Substitutions in a minibinder against a YlbF family regulator

The target, a YlbF family regulator from a Lachnospiraceae bacterium: MEQTLDRAVEVLIEQLLLTTEYTTYLKMKEKIEDDEECLNKIRRFRQLSDELQNLTDEQRIREAARIEAECDALCDDPRVLDFMQSEIDFVRLYQGIIGRIITEIDIED

The starting 78-residue binder: SIVDDLREFAERLDRLYNKDPRKALFFFFLYIRVMKLYLRAEEEEDEEEREEALEIVAEILEMVVEMLDAFEEEEEEE

This is the structural model for those sequences.
């Protein structure tokens, strides 16, 4: 029984890896893997996201707005935008599956 | 529950993506960060440390929701 559930999960993962969303993500990743300028901007985006995690004071809203604006500016580079969107497209697919599981398996509150 | 709140936030982000994919991108990455923090918190075997970590995650999620609320209010005013 546990082995059957493990098999089902393996099949789901195999299908996720075959989706257009995942293969597009891999293509975008390959496009930028040697592009240090683009990679540095992506690293900066991730560093800025980390800063939000550390906000603990009254200036939180103003600092969050600054961080959001910098991240938005990094996405002016279409190489960065395309890669980041491809990653999120896959995340949206995955989150949709989680949502179906929760909705169709009625586990109240 | 924090799981329900995370799911509801992800559903909001999916709807935002249909309207403004570029802005939704930023909030999706914040969501990914919060989800990772949640998963890390659940890995704590010590109940007191786990509950403390989950409270922090809930506070961060509340902040991110407030940011999105502020963004949507500004969008409607324009």
């Amino acid at each position: 029984m546990e082995q059957t559930l493990d098999r089902a999960v393996e099949v789901l993962i195999e299908q996720l890896l075959l989706t257009t969303e995942y293969t597009t993500y891999l293509k975008m990743k390959e496009k930028i893997e040697d592009d240090e300028e683009c990679l540095n901007k992506i690293r900066r985006f991730r560093q800025l996201s980390d800063e939000l995690q550390n906000l603990t004071d009254e200036q939180r809203i103003r600092e969050a707005a600054r961080i959001e604006a910098e991240c938005d500016a990094l996405c002016d580079d279409p190489r960065v935008l395309d890669f980041m969107q491809s990653e999120i497209d896959f995340v949206r697919l995955y989150q949709g599956i989680i949502g179906r599981i929760i909705t169709e398996i009625d586990i109240e509150d | 529950s924090i799981v329900d709140d995370l799911r509801e936030f992800a559903e909001r982000l999916d709807r935002l993506y249909n309207k403004d994919p570029r802005k939704a991108l930023f909030f999706f990455f914040l969501y990914i960060r919060v989800m990772k923090l949640y998963l890390r918190a659940e890995e704590e075997e010590d109940e007191e440390e786990r509950e403390e970590a989950l409270e922090i995650v809930a506070e961060i999620l509340e902040m991110v929701v407030e940011m999105l609320d502020a963004f949507e209010e500004e969008e409607e005013e324009e």

The target's helical site combines nonpolar residues (Phe45, Leu52, Met84, Ile88) with charged ones (Asp72, Asp76, Arg92). The binder meets it mainly through helix 2, flanked by helices 1 and 3. All structures and binding effects here are computed, not measured. Each step makes substitutions in the template, the best binder so far, which carries on unchanged unless a replacement is stated.

1. Is predicted binding gained or reduced with p.Pro21Thr and p.Arg22Tyr in helix 2? Greatly reduced. No reliable bound structure emerges. Arg22 forms salt bridges with target Asp72 and Asp76 that uncharged tyrosine cannot replace, a likely cause, although losing the proline may also matter.

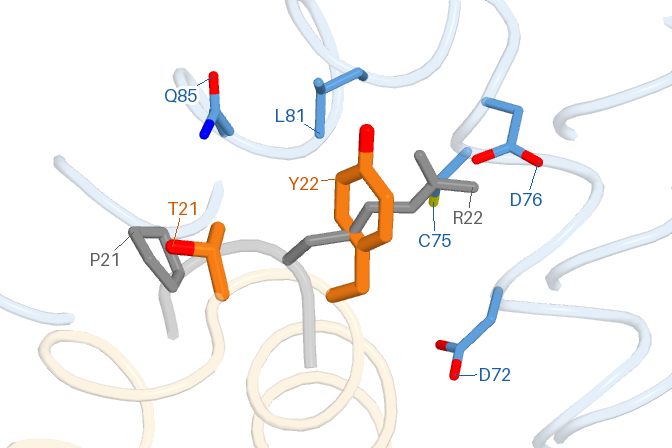
Substitutions p.Pro21Thr and p.Arg22Tyr, old side chains in gray and new in orange, with target Asp72, Asp76 and Gln85 in blue. Dashes in these pictures mark polar contacts in a single prediction; a bond that most other predictions lack is treated as absent in the text.

2. Is p.Met67Arg in helix 3 favourable or unfavourable for modelled binding? Neither; it looks neutral. Arginine keeps methionine's contact with target Ala64 and adds a salt bridge to Glu68, whose benefit may be offset by the cost of shedding water.

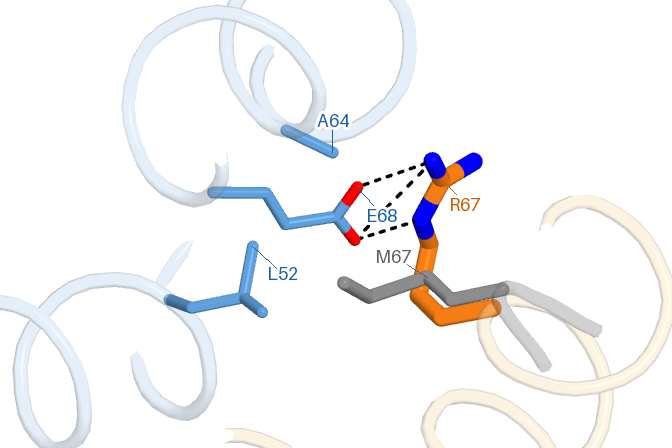
Substitution p.Met67Arg with target Leu52, Ala64 and Glu68.

3. True or false: p.Ile32Val in helix 2 strengthens predicted binding. False; it is essentially unchanged. Both side chains rest against target Val91, so isoleucine's extra carbon seems dispensable.

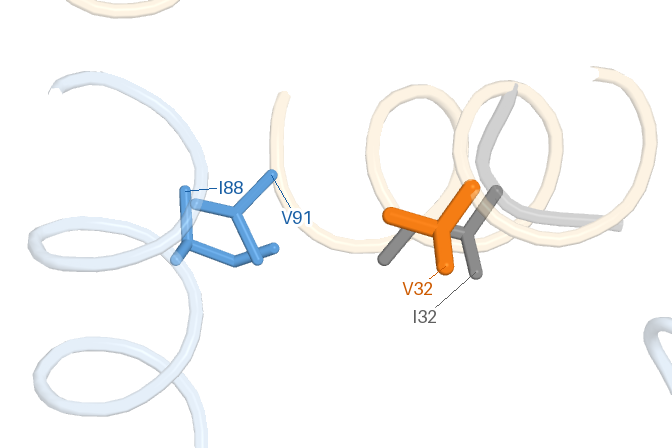
Substitution p.Ile32Val beside target Ile88 and Val91.

4. Do p.Leu30Phe in helix 2 and p.Met63Val in helix 3 help or hurt computed binding, or are they neutral? Neutral. Position 30 still meets target Leu52, while position 63 keeps target Arg60 and adds Ile61. Both stay nonpolar, which may explain the tolerance.

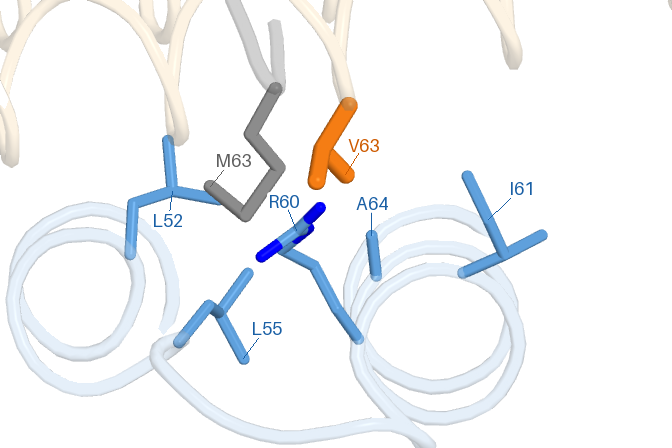
Substitution p.Met63Val with target Arg60, Ile61 and Ala64.

5. Is the variant with p.Phe29Tyr and p.Met63Phe a gain, a loss or neutral for predicted binding? A gain, and it becomes the template. In helix 2, Tyr29 preserves the ring's contacts with target Phe45, Met84, Glu87 and Ile88 and adds a hydrogen bond to Glu87. Phe63 reaches target Leu52 as well as Arg60. Either substitution could be responsible.

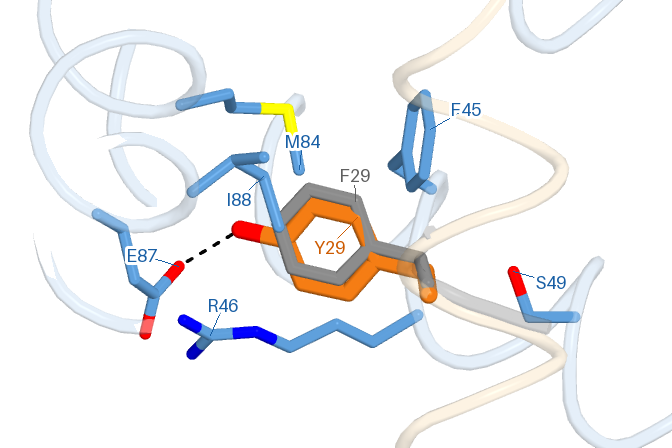
Substitution p.Phe29Tyr among target Phe45, Met84, Glu87 and Ile88.

6. Is p.Leu30Val expected to make the binder stickier? Yes, stickier, and it joins the template. Leucine touches target Ser49 and Leu52; valine keeps only Leu52. Binder Phe26 now reaches target Ser49, and binder Phe63 gains target Leu55 and Ile61, suggesting that the shorter side chain lets its neighbours settle closer.

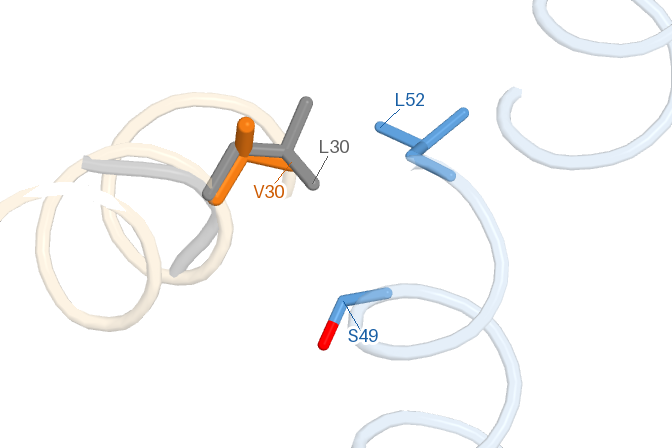
Substitution p.Leu30Val beside target Ser49 and Leu52.

7. Is modelled binding gained or reduced with p.Arg22Lys and p.Leu25Thr in helix 2? Sharply reduced. Lysine retains the salt bridges but lacks arginine's hydrogen bond to the backbone of target Asp72. Leu25 spans target Met84, Gln85 and Ile88, whereas the smaller, polar threonine reaches only Met84. Either loss may contribute.

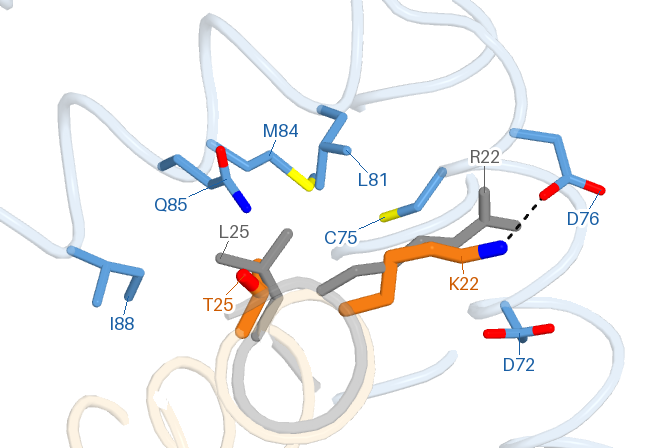
Substitutions p.Arg22Lys and p.Leu25Thr with target Asp72, Asp76, Met84 and Ile88.

8. Is p.Phe28Arg in helix 2 favourable or unfavourable for predicted binding? Strongly unfavourable. Like phenylalanine, arginine lies against target Ile88 and Arg92, but its positive charge probably repels the latter. Binder Asn18 also loses its hydrogen bond to that target arginine.

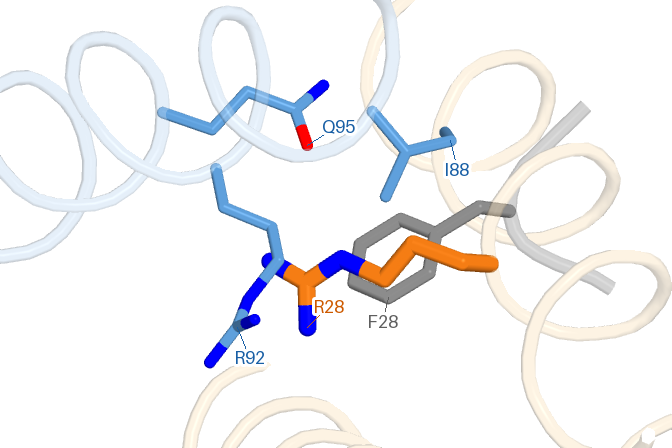
Substitution p.Phe28Arg with target Ile88, Arg92 and Gln95.

9. True or false: p.Pro21Asp with p.Tyr29Ala strengthens computed binding. False; it gets much weaker. Ala29 retains only target Phe45, giving up the ring's other packing and the hydrogen bond to target Glu87. That gap is the likelier cause, though Asp21, which loses proline's faint contact with target Gln85, may share responsibility.

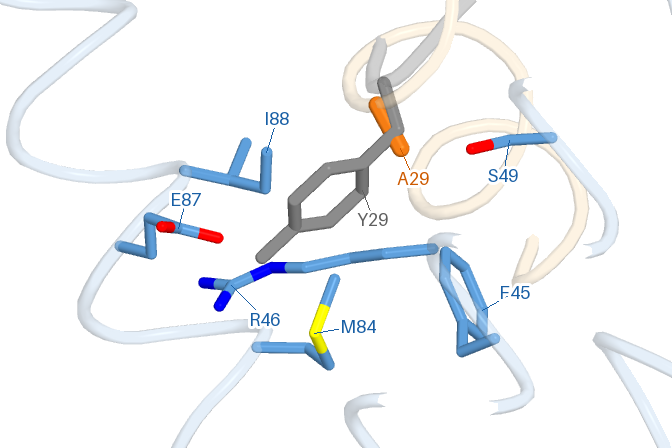
Substitution p.Tyr29Ala among target Phe45, Met84, Glu87 and Ile88.

10. How does p.Glu42Gln in helix 2 rate for predicted binding: helpful, harmful or neutral? Neutral. Neither side chain makes lasting contact with the target, so the charge here apparently matters little.

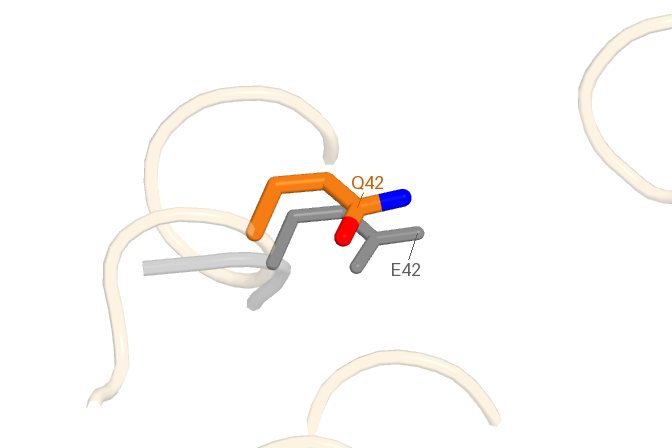
Substitution p.Glu42Gln, with no target residue near enough to draw.

11. Is p.Val3Ile with p.Val30Ser a gain, a loss or neutral for modelled binding? A loss. Ser30 trades packing against target Leu52 for a backbone hydrogen bond with target Gln53, perhaps a poor exchange beside a nonpolar surface. In helix 1, Ile3 also loses valine's marginal contact with target Ile102.

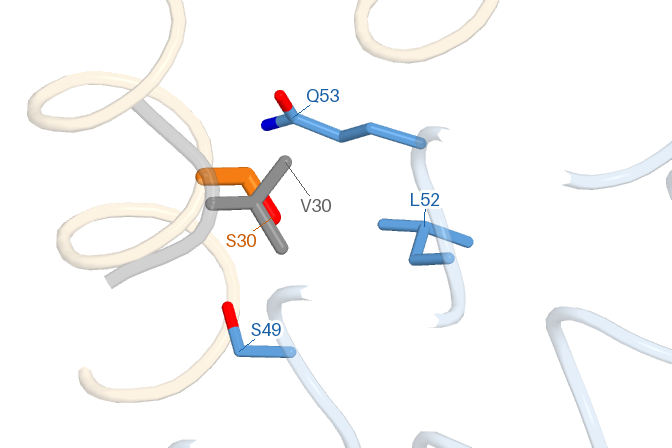
Substitution p.Val30Ser with target Ser49, Leu52 and Gln53.

12. Are p.Phe26His and p.Val30Phe expected to make the binder stickier? No, far less sticky. Phe26 in helix 2 nestles among target Ser49, Leu52, Ile67, Glu68 and Cys71, while the more polar histidine only grazes the site. Phe30 keeps target Leu52 and adds Ser49. Its tolerance in step 4, on an earlier template, points tentatively to histidine as the problem.

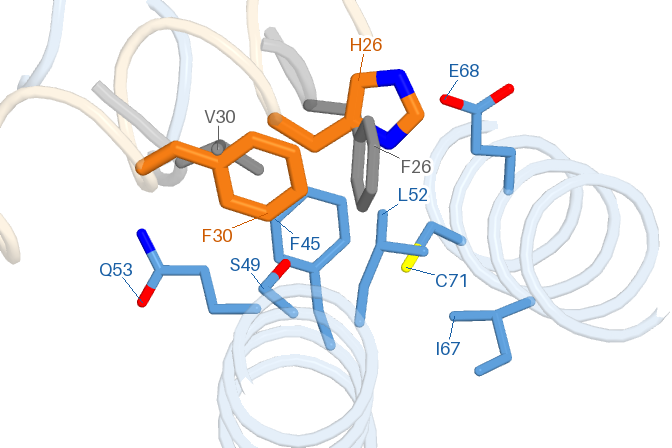
Substitutions p.Phe26His and p.Val30Phe with target Ser49, Leu52, Ile67 and Cys71.

13. Is predicted binding gained or reduced with p.Arg22Asp and p.Phe26Val? Greatly reduced. The binder cannot be placed with confidence, so its new contacts are unknown. Plausibly, aspartate repels target Asp72 and Asp76, and valine cannot fill the space the ring leaves.

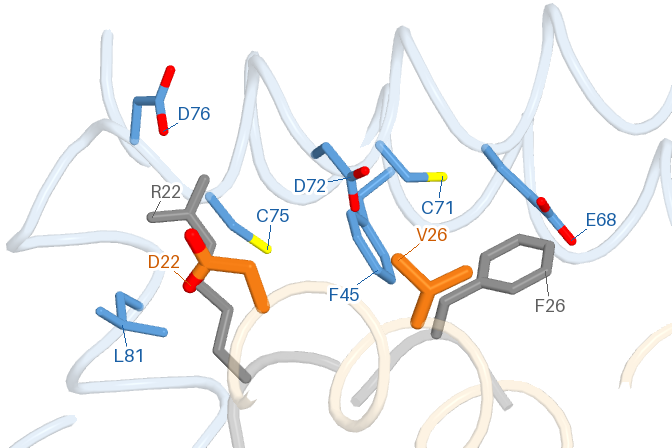
Substitutions p.Arg22Asp and p.Phe26Val with target Glu68, Cys71, Asp72 and Asp76.

14. Are p.Leu25Trp and p.Phe26Met together favourable or unfavourable for computed binding? Very unfavourable. Again there is no dependable bound structure. Tryptophan may crowd leucine's place by target Met84 and Ile88, and flexible methionine may be a poor stand-in for a flat ring.

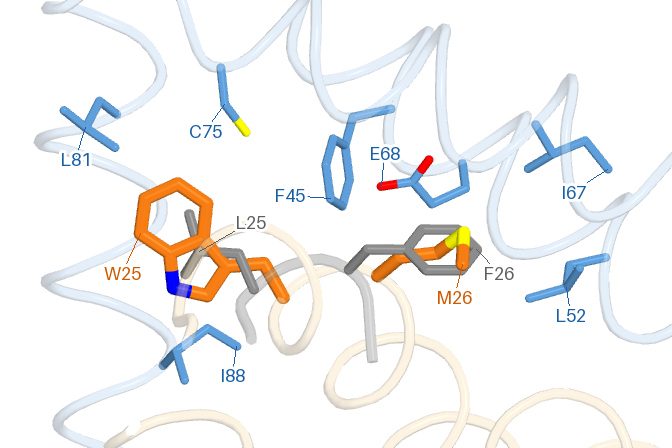
Substitutions p.Leu25Trp and p.Phe26Met with target Phe45, Leu52, Ile67 and Ile88.

15. True or false: p.Asn18Asp with p.Tyr29Asn strengthens predicted binding. False; it gets weaker. In helix 1, Asp18 turns a hydrogen bond with target Arg92 into a salt bridge, but Asn29 keeps only target Phe45 of tyrosine's partners. Losing the ring seems to outweigh any benefit from the charge pair.

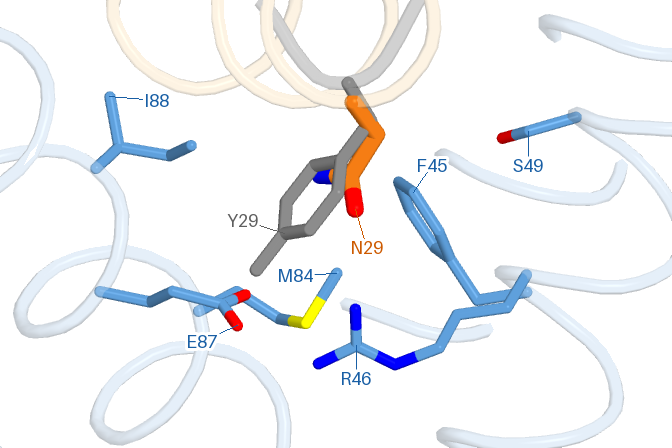
Substitution p.Tyr29Asn among target Phe45, Met84, Glu87 and Ile88.

16. Do p.Asn18Gln and p.Ile60Arg help or hurt modelled binding, or are they neutral? They hurt. The longer Gln18 loses the hydrogen bond to target Arg92. In helix 3, Arg60 bonds to the backbone of target Gln53, a residue isoleucine only brushes. Either substitution could carry the cost.

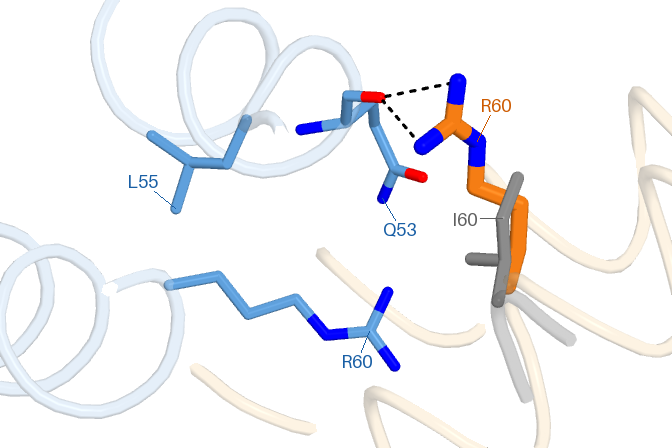
Substitution p.Ile60Arg with target Gln53, Leu55 and Arg60.

17. Is p.Arg33Asn with p.Glu59Ser a gain, a loss or neutral for predicted binding? A gain, and both enter the template. In helix 2, Asn33 exchanges a salt bridge with target Asp50 for a hydrogen bond to the backbone of target Ser49, and binder Leu37 now meets target Gln53. In helix 3, Ser59 skims target Asp57, whereas glutamate has no lasting contact. A closer fit or less repulsion could explain the result.

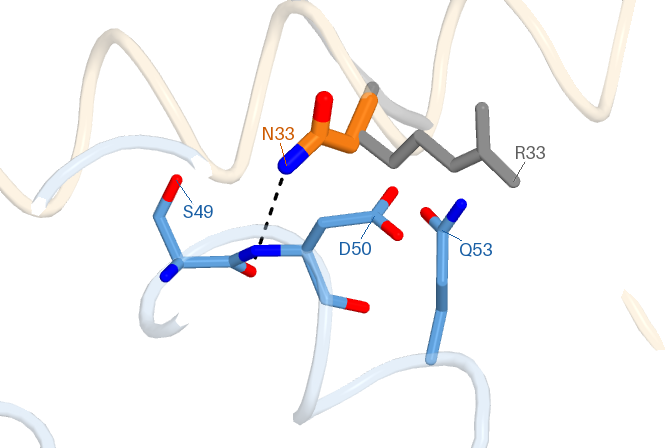
Substitution p.Arg33Asn with target Ser49, Asp50 and Gln53.

18. Are p.Leu25Ile and p.Val30Lys expected to make the binder stickier? No, much less sticky. Local contacts do not explain this: Ile25 adds target Phe45 and Cys75, and Lys30 keeps target Leu52 while bonding to the Ser49 backbone. Burying lysine's charge may be costly, and binder Tyr17 and Arg22 both lose contacts.

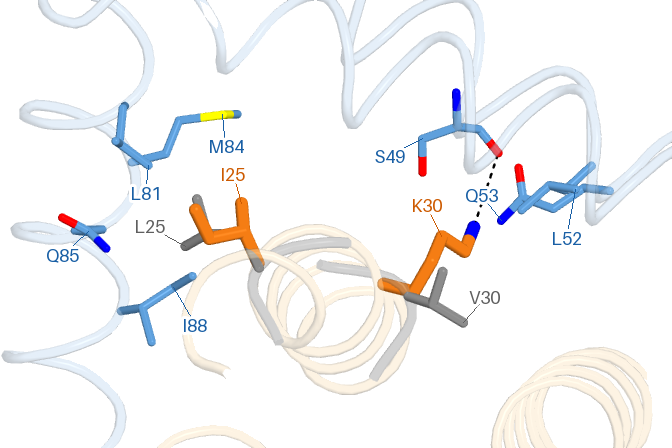
Substitutions p.Leu25Ile and p.Val30Lys with target Ser49, Leu52, Met84 and Ile88.

The best design overall carries p.Phe29Tyr, p.Leu30Val, p.Arg33Asn, p.Glu59Ser and p.Met63Phe. Its interface is confidently modelled, and it is predicted to bind far better than the starting binder.

Its sequence: SIVDDLREFAERLDRLYNKDPRKALFFFYVYINVMKLYLRAEEEEDEEEREEALEIVASILEFVVEMLDAFEEEEEEE

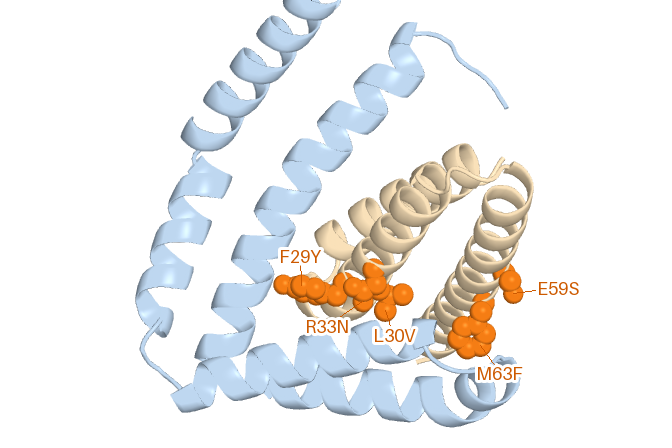
The final complex, with the target pale blue, the binder pale orange and the substituted side chains as orange spheres.

Against this target, the predictions favour a nonpolar core on binder helix 2: leucine at 25, aromatic rings at 26, 28 and 29, and a compact valine at 30 against target Leu52. Around that core they favour Arg22 facing target Asp72 and Asp76, and a polar partner at 18 for target Arg92. Tyr29 with Phe63, and the short, uncharged Asn33 with Ser59, are supported only as pairs. Binder positions 32, 42 and 67 tolerate the substitutions tried.

The predictions argue against a positive charge at binder position 28, beside target Arg92. Less directly, because the evidence comes from paired substitutions, they also discourage replacing binder Arg22, Leu25 or Phe26, removing the ring at 29, or putting a polar or charged side chain at 30.